User: How can a small protein cover a greasy patch of helix while also satisfying the charged and polar groups around it? That is the problem at this site on a bacterial ArsR family transcriptional regulator.

Target sequence: MEHKNATHALAALGHATRLSIFRLLVQAGSGGKLAGDIAQSLSLPGATLSFHLKELLAAGLITAEQRGRTICYRAEFEAMSSLVAYLTENCCADEQACERPAGC

Starting minibinder, 63 residues: GEDISEEVKKEAEKIFEEIEKNPKGKKKAEKAKKYLEENFPDLPPETYLAIAEFMYVQIKKES

Predicted complex (target, then binder):
């Protein structure tokens, strides 16, 4: 994952409403949640929800699947796994504080 | 009471503590927290909590 994509994802999660949406979808797992169920759970107006879902979609943090007249949203676990790997891959990159013996 | 940022950060720290009880999660959580604190010192507490929540779910699934 490139630094630019990571910072985009981190910024997208930096909003109380988007945090709430994302947490619901992470907890729902592969089953996801319908847009109406998200709106009801969070007491959000439809236009507000749509705006924030668009931001999360643009960041690659969720996916959308049309199911007839409704849309099912899911957390993109691979995108978040890549973000976590990015955050953990850079351990010791600028520090010698890792578990590195003097002879490494 | 009105310092929602502090409450969100405290929640995230509690989740990281739960992750750290799992040996697979401890090293990962320490690395992620260190990286975020060093490279994103102005990270919104909401983002921090989102990362903690996802890592908890990830570790639980992989256990």
């Amino acid at each position: 994952m490139e630094h630019k994509n990571a910072t985009h994802a981190l910024a997208a999660l930096g909003h109380a409403t988007r945090l709430s949406i994302f947490r619901l979808l992470v907890q729902a797992g592969s089953g996801g949640k319908l847009a109406g169920d998200i709106a009801q759970s969070l007491s959000l107006p439809g236009a507000t929800l749509s705006f924030h879902l668009k931001e999360l979609l643009a960041a690659g943090l969720i996916t959308a699947e049309q199911r007839g007249r409704t849309i099912c949203y899911r957390a993109e676990f691979e995108a978040m796994s890549s973000l976590v790997a990015y955050l953990t891959e850079n351990c010791c990159a600028d520090e010698q504080a890792c578990e590195r013996p003097a002879g490494c | 009471g009105e310092d929602i940022s502090e409450e969100v950060k405290k929640e995230a720290e509690k989740i990281f503590e739960e992750i750290e009880k799992n040996p697979k999660g401890k090293k990962k959580a320490e690395k992620a927290k260190k990286y975020l604190e060093e490279n994103f010192p102005d990270l919104p507490p909401e983002t921090y909590l989102a990362i903690a929540e996802f890592m908890y779910v990830q570790i639980k699934k992989e256990s």

Advisor: It has to match both shape and chemistry, since burying nonpolar surface is generally favorable while burying an unpaired polar group is costly. All structures and binding effects discussed here are computed predictions, not laboratory measurements.

User: Take a binder mutant with E to K at position 38 and E to A at position 46. E38, in helix 2, has no steady target contact, while E46, in helix 3, rests against target G14, H15 and L19.

Advisor: Predicted binding is reduced, so the starting design stays. No reliable bound arrangement emerges. Removing the contacts of E46 is the likelier cause, though this pair cannot separate the two changes.

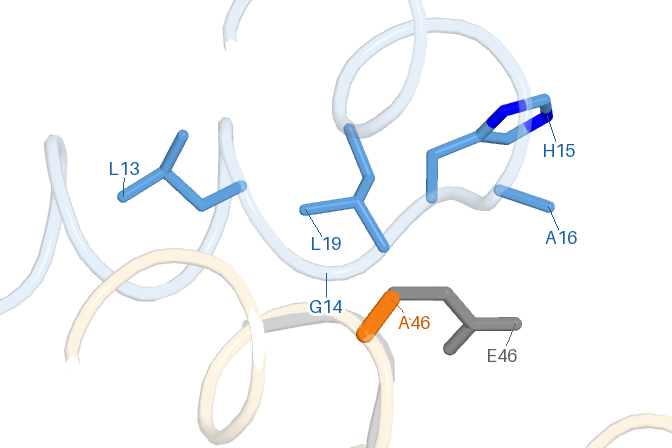
E to A at position 46 near target G14, H15 and L19, with the old side chain gray, the new one orange and target residues blue. Here and below, any dashes link polar atoms that lie close in one sampled model; the text goes by what most predictions agree on, which may be fewer bonds.

User: What about I to E at position 4, Y to S at position 35 and L to R at position 43? I4, in helix 1, has no steady partner. Y35, in helix 2, hydrogen-bonds to target Y86 and touches L87 and N90, and loop residue L43 meets target L10.

Advisor: Predicted binding is improved, making this the best design so far. S35 hydrogen-bonds to the backbone of target L87 and touches C91, R43 still meets target L10, and E4 remains free. Binder F40 now reaches target Y86 and L87. A smaller residue at 35 may let the surfaces settle closer, but the credit belongs to the set.

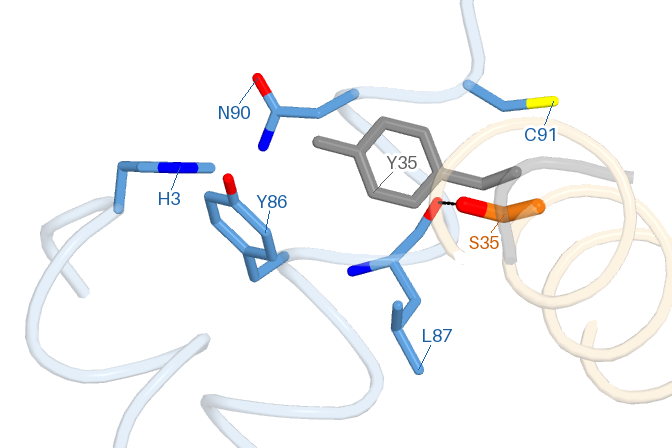
Y to S at position 35, with target Y86, L87, N90 and C91.

User: From there, consider A to I at position 32 and F to N at position 54. A32, in helix 2, grazes target L87 and T88; F54, in helix 3, lies against target F77, M80, S81 and V84.

Advisor: This is predicted to weaken binding greatly, and no dependable complex is modelled. Asparagine probably cannot replace a large ring on that nonpolar patch, although crowding by isoleucine could contribute.

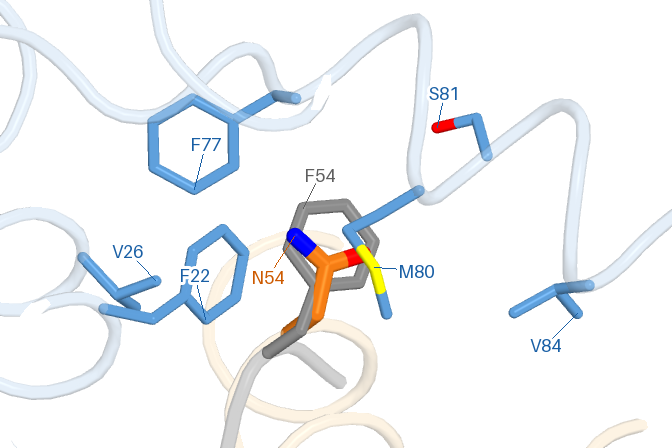
F to N at position 54, with target F77, M80, S81 and V84.

User: And F to H at position 54 alone, against that same patch?

Advisor: It is expected to hurt, so F54 stays. Histidine retains target F77, M80 and S81 and adds hydrogen bonds to S81, but loses V84. The new bonds apparently do not make up for putting a more polar ring in greasy surroundings.

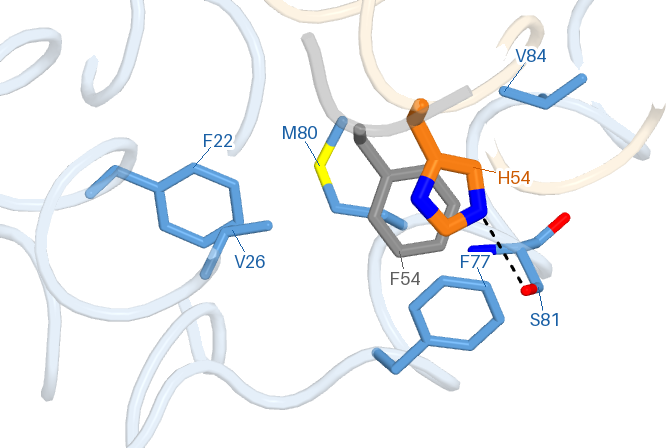
F to H at position 54, with target F77, M80, S81 and V84.

User: What does E to L at position 46 do? In the best design so far, this glutamate touches target G14, H15, A16 and L19.

Advisor: The change is predicted to impair binding. Leucine keeps target G14, H15 and A16 but loses L19, and the salt bridge from binder E11 to target R23 disappears. The edge of this target loop seems to suit a carboxylate better than a hydrocarbon of similar size.

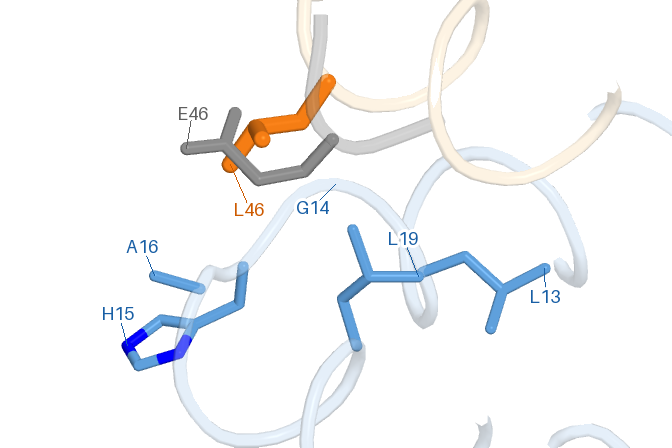
E to L at position 46, with target G14, H15, A16 and L19.

User: Suppose we combine I to V at position 15, S to K at position 35 and Q to S at position 58. I15, in helix 1, brushes target R23, S35 bonds to the target L87 backbone, and Q58, in helix 3, touches target F77.

Advisor: Predicted binding is reduced. K35 lies along target Y86 and L87 without the backbone hydrogen bond, and neither V15 nor S58 holds a steady contact. Any of these losses could be responsible.

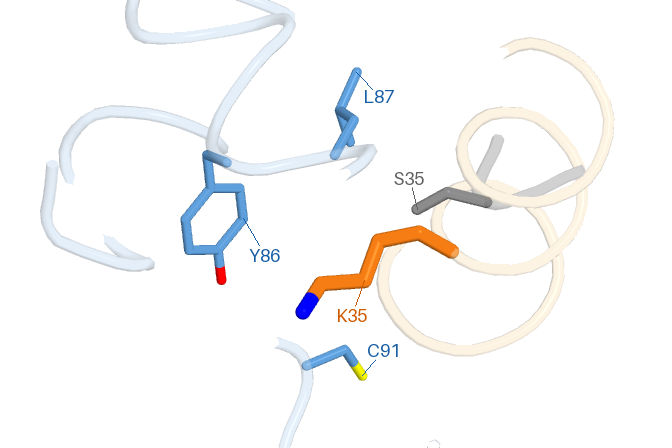
S to K at position 35, with target Y86, L87 and C91.

User: How does I to W at position 51 fare? This helix 3 isoleucine sits against target L83 and L87.

Advisor: It is expected to hurt severely, and the binder can no longer be placed with confidence. The likely reason is that tryptophan is too bulky for the space between the helices.

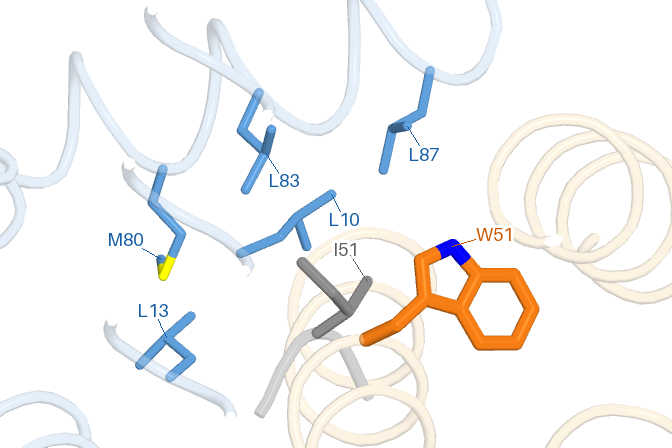
I to W at position 51, with target L10, L13, M80, L83 and L87.

User: Next is R to P at position 43, I to K at position 51 and F to L at position 54. On the target, the old residues touch L10, the L83 and L87 pair, and the patch around M80, respectively.

Advisor: Predicted binding is sharply reduced, with no trustworthy structure to inspect. Burying a lysine among leucines is a plausible cause, but proline may also distort the loop, and leucine covers less surface than phenylalanine.

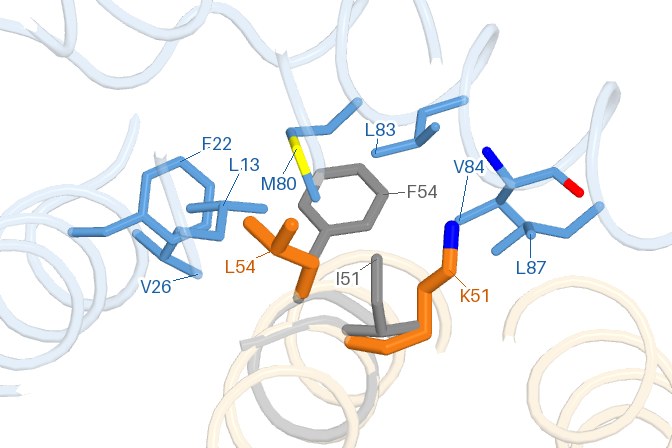
F to L at position 54 and I to K at position 51, overlaid on the earlier design's pose, with target M80, L83, V84 and L87.

User: What of S to L at position 35 with K to T at position 61? S35 contacts target L87 and C91, while K61, in helix 3, only skims target F77.

Advisor: Together they are predicted to impair binding greatly, leaving the bound arrangement uncertain. Leucine adds bulk and has no hydroxyl to bond with the target backbone, which makes position 35 the stronger suspect.

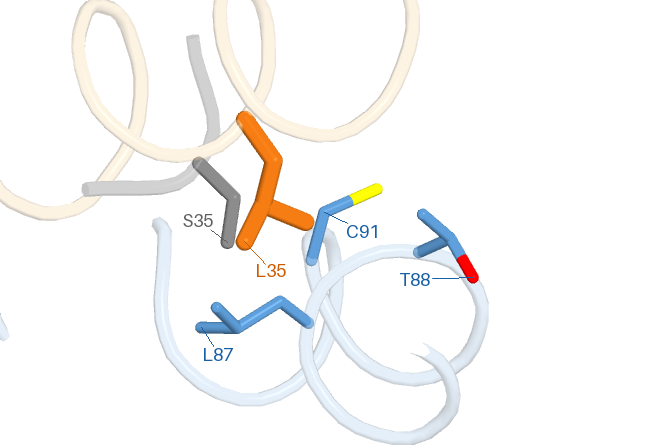
S to L at position 35, with target L87, T88 and C91.

User: Consider A to V at position 32 and T to A at position 47. A32 lightly touches target L87 and T88. T47, in helix 3, rests on target L10 and hydrogen-bonds to its backbone.

Advisor: This pair is predicted to strengthen binding, and both changes carry forward. A47 nestles against target L10 and L13, while V32 makes only glancing contacts. Binder A50 gains target F22, and binder E38 bonds to the target C92 backbone. A small nonpolar residue may suit those leucines better than threonine, though neither change is seen alone.

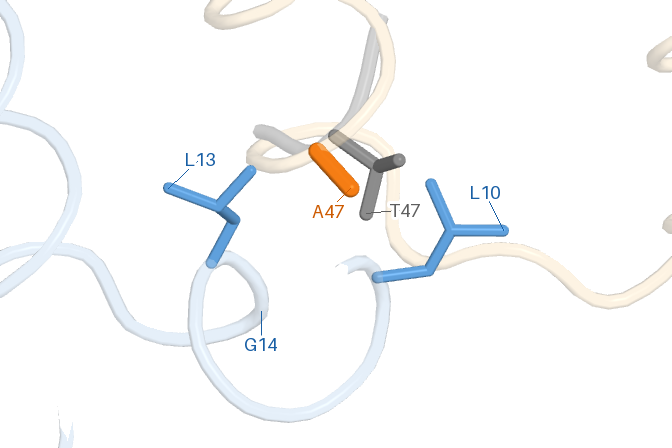
T to A at position 47, with target L10, L13 and G14.

User: On that design, what happens with F to E at position 40 and I to W at position 51? Loop residue F40 contacts target H3, A6, L10, Y86 and L87, and I51 touches target L83.

Advisor: Predicted binding is greatly reduced, and no convincing complex emerges. Tryptophan has a similar effect alone, so the cost of the glutamate is unknown, although a charge seems ill suited to that mostly nonpolar spot.

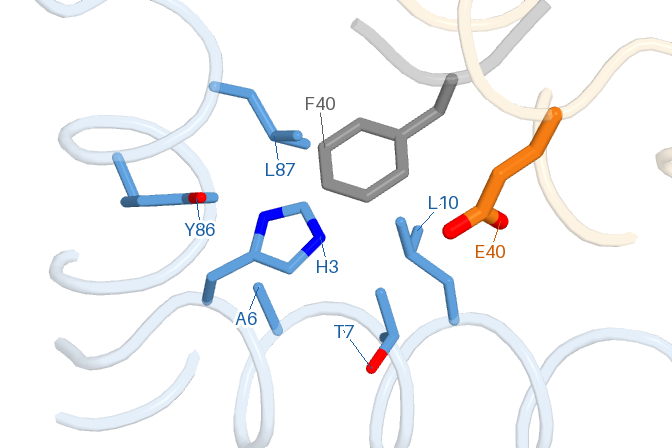
F to E at position 40, with target H3, A6, L10, Y86 and L87.

User: How about V to I at position 8, E to A at position 46 and I to V at position 51? V8, in helix 1, grazes target L19; E46 meets target G14, H15 and L19; I51 meets target L83.

Advisor: The combination is expected to hurt. I8 sits more firmly on target L19, but A46 loses target H15 and V51 only brushes its neighbors. The two shortened side chains probably give up more than the longer one gains.

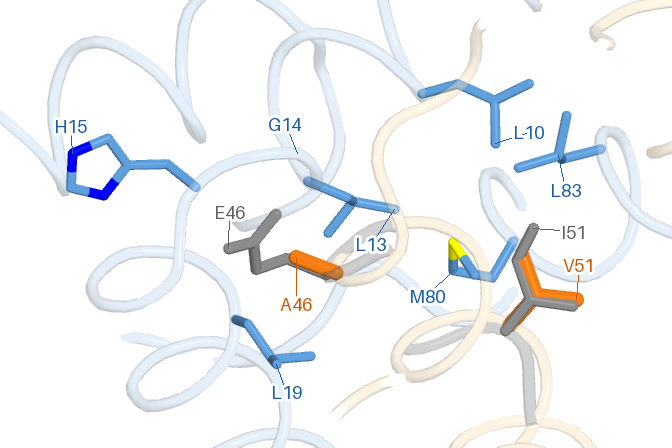
E to A at position 46 and I to V at position 51, with target H15, L19, M80 and L83.

User: And E to T at position 53? This helix 3 glutamate forms a salt bridge with target R23 and a hydrogen bond with Q27.

Advisor: Predicted binding is essentially unchanged, and E53 stays. Threonine touches and hydrogen-bonds to target R23, while binder V57 regains target F77. These contacts may offset the lost charge pair.

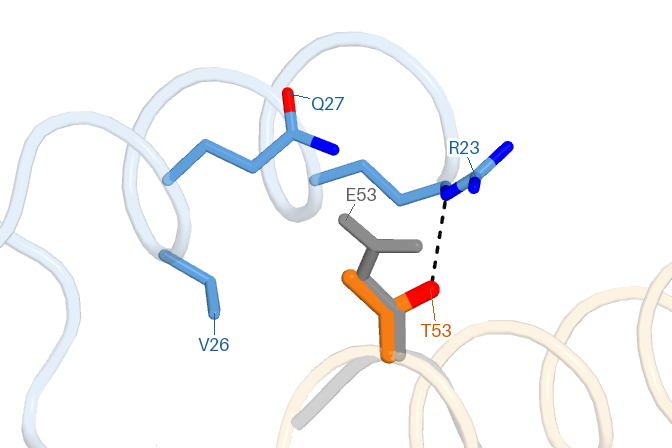
E to T at position 53, with target R23, V26 and Q27.

User: Take E to K at position 37, P to A at position 44 and E to A at position 46. E37, in helix 2, has no steady partner, loop residue P44 touches target G14, and E46 touches target G14, H15 and L19.

Advisor: This mutant is predicted to weaken binding. K37 stays free and A44 keeps target G14, but A46 again loses target H15. That recurring loss points toward position 46, though a loop loosened by removing proline could also matter.

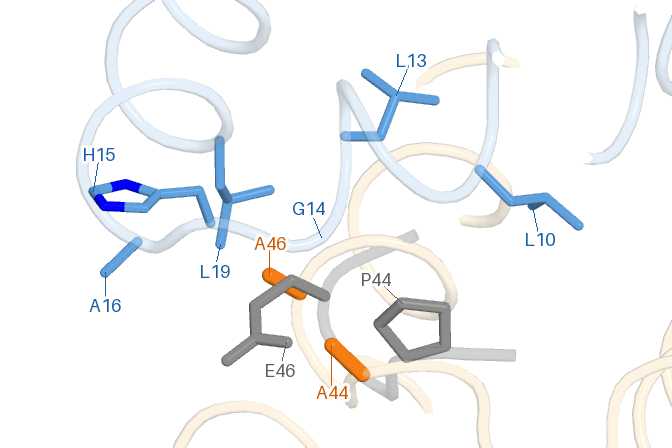
E to A at position 46 and P to A at position 44, with target G14, H15 and L19.

User: What about E to P at position 2, at the start of helix 1, where the glutamate has no lasting target contact?

Advisor: It is expected to help, and it joins the best design so far. Proline makes no steady contact either, so the interface does not explain the result. Proline often fits the beginning of a helix, but that explanation is only a guess.

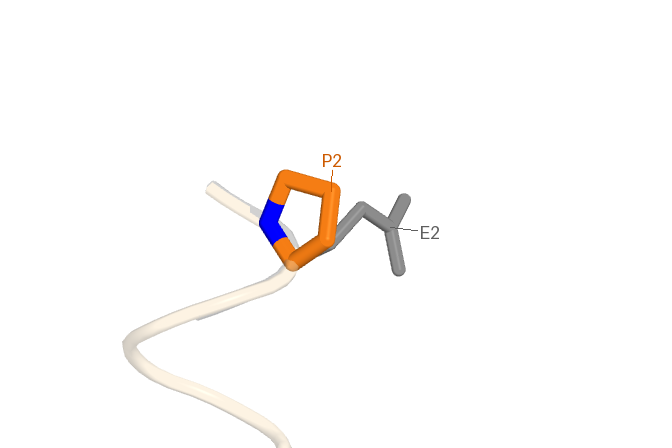
E to P at position 2, with no target residue near enough to show.

User: Now E to K at position 37 alone, where the glutamate still has no steady target partner?

Advisor: Predicted binding is about the same, so the change is not kept. Lysine does not engage the target either, which is probably why reversing the charge matters little.

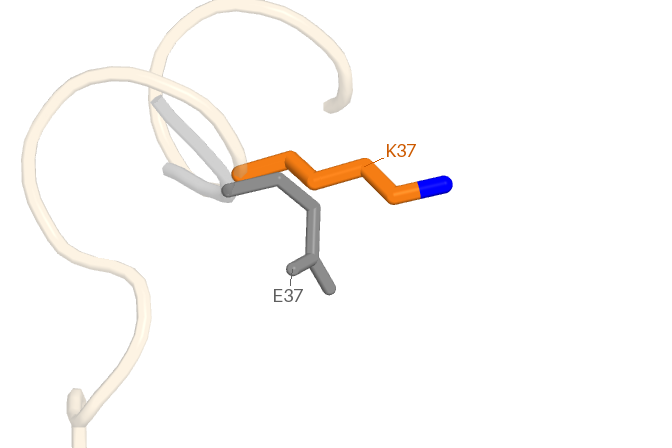
E to K at position 37, with no target residue near enough to show.

User: What if E to A at position 46 accompanies E to T at position 53? The first glutamate touches target G14, H15 and L19, the second target R23 and Q27.

Advisor: The pair is predicted to impair binding. A46 loses target H15, while T53 hydrogen-bonds to target R23. Since the threonine alone makes little difference, removing E46 is the likely cause.

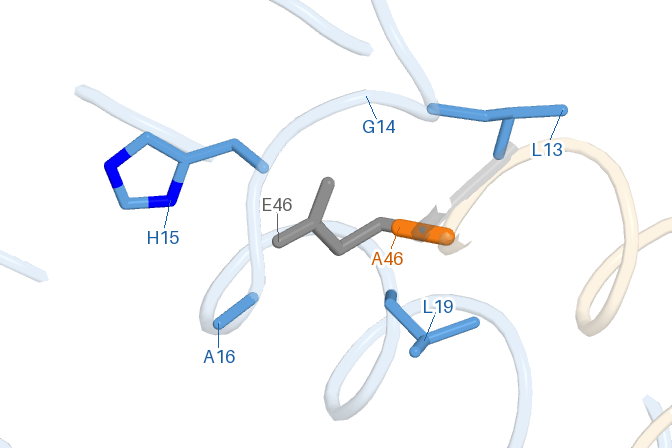
E to A at position 46, with target G14, H15, A16 and L19.

User: Consider D to E at position 3, E to K at position 38 and E to T at position 53. D3, in helix 1, has no steady contact, E38 bonds to the target C92 backbone, and E53 pairs with target R23 and Q27.

Advisor: Predicted binding is roughly unchanged, and none of these carries forward. E3 remains free, K38 merely skims target C91 and C92, and T53 bonds to target R23. The backbone bond and this salt bridge both appear dispensable.

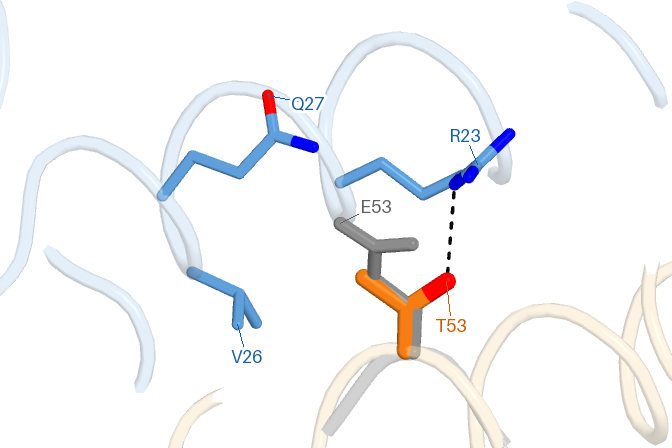
E to T at position 53, with target R23, V26 and Q27.

User: And E to K at position 38 by itself, replacing the glutamate that bonds to the target C92 backbone?

Advisor: This leaves predicted binding about level, so E38 stays. Lysine makes only light contact around target N90 and D94, and binder K34 loses target C92. This edge seems to tolerate either charge, which further implicates position 46 in the first mutant, although the surrounding design differs.

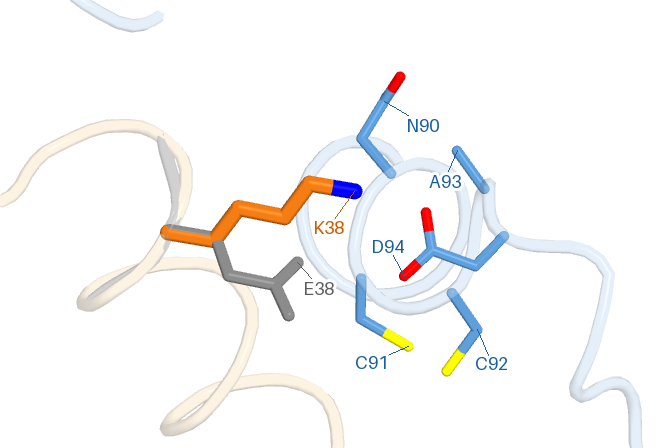
E to K at position 38, with target N90, C91, C92, A93 and D94.

User: Which design comes out best overall?

Advisor: It carries E to P at position 2, I to E at position 4, A to V at position 32, Y to S at position 35, L to R at position 43 and T to A at position 47. Predicted binding is greatly improved over the start, and the interface is modelled with confidence.

Final sequence: GPDESEEVKKEAEKIFEEIEKNPKGKKKAEKVKKSLEENFPDRPPEAYLAIAEFMYVQIKKES

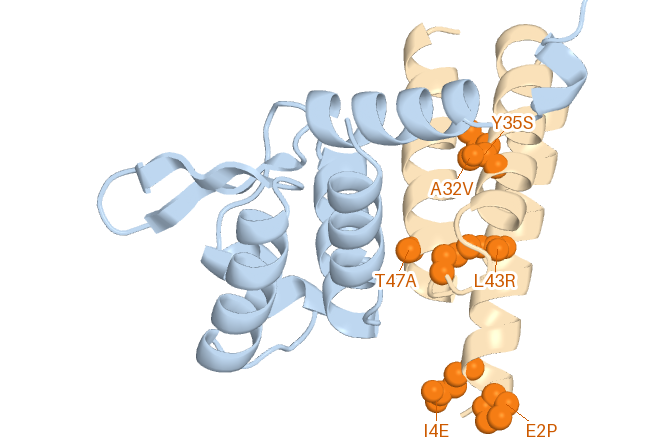
The whole final complex, with the target pale blue, the binder pale orange and side chains that differ from the start as orange spheres.

User: So what does this target want from a binder?

Advisor: The predictions favor a closely fitted nonpolar face on helix 3. That means phenylalanine at 54 against target F77, M80 and V84, a medium-sized isoleucine at 51 against target L83, and alanines at 47 and 50 near target L13. In the neighboring loop, binder F40 spans target L10, Y86 and L87.

Around that core, they favor glutamate at 46 beside target H15 and a small hydrogen-bonding serine at 35 against the target L87 backbone. Support for positions 35, 40 and 47 comes from combined changes, and for 50 from contacts alone. Binder positions 37 and 38 accept lysine, and 53 accepts threonine, so a modelled hydrogen bond or salt bridge is not always needed.

The predictions argue against tryptophan at 51, polar replacements at 54 and nonpolar ones at 46, and probably also against a charge at 51 or a larger side chain at 35.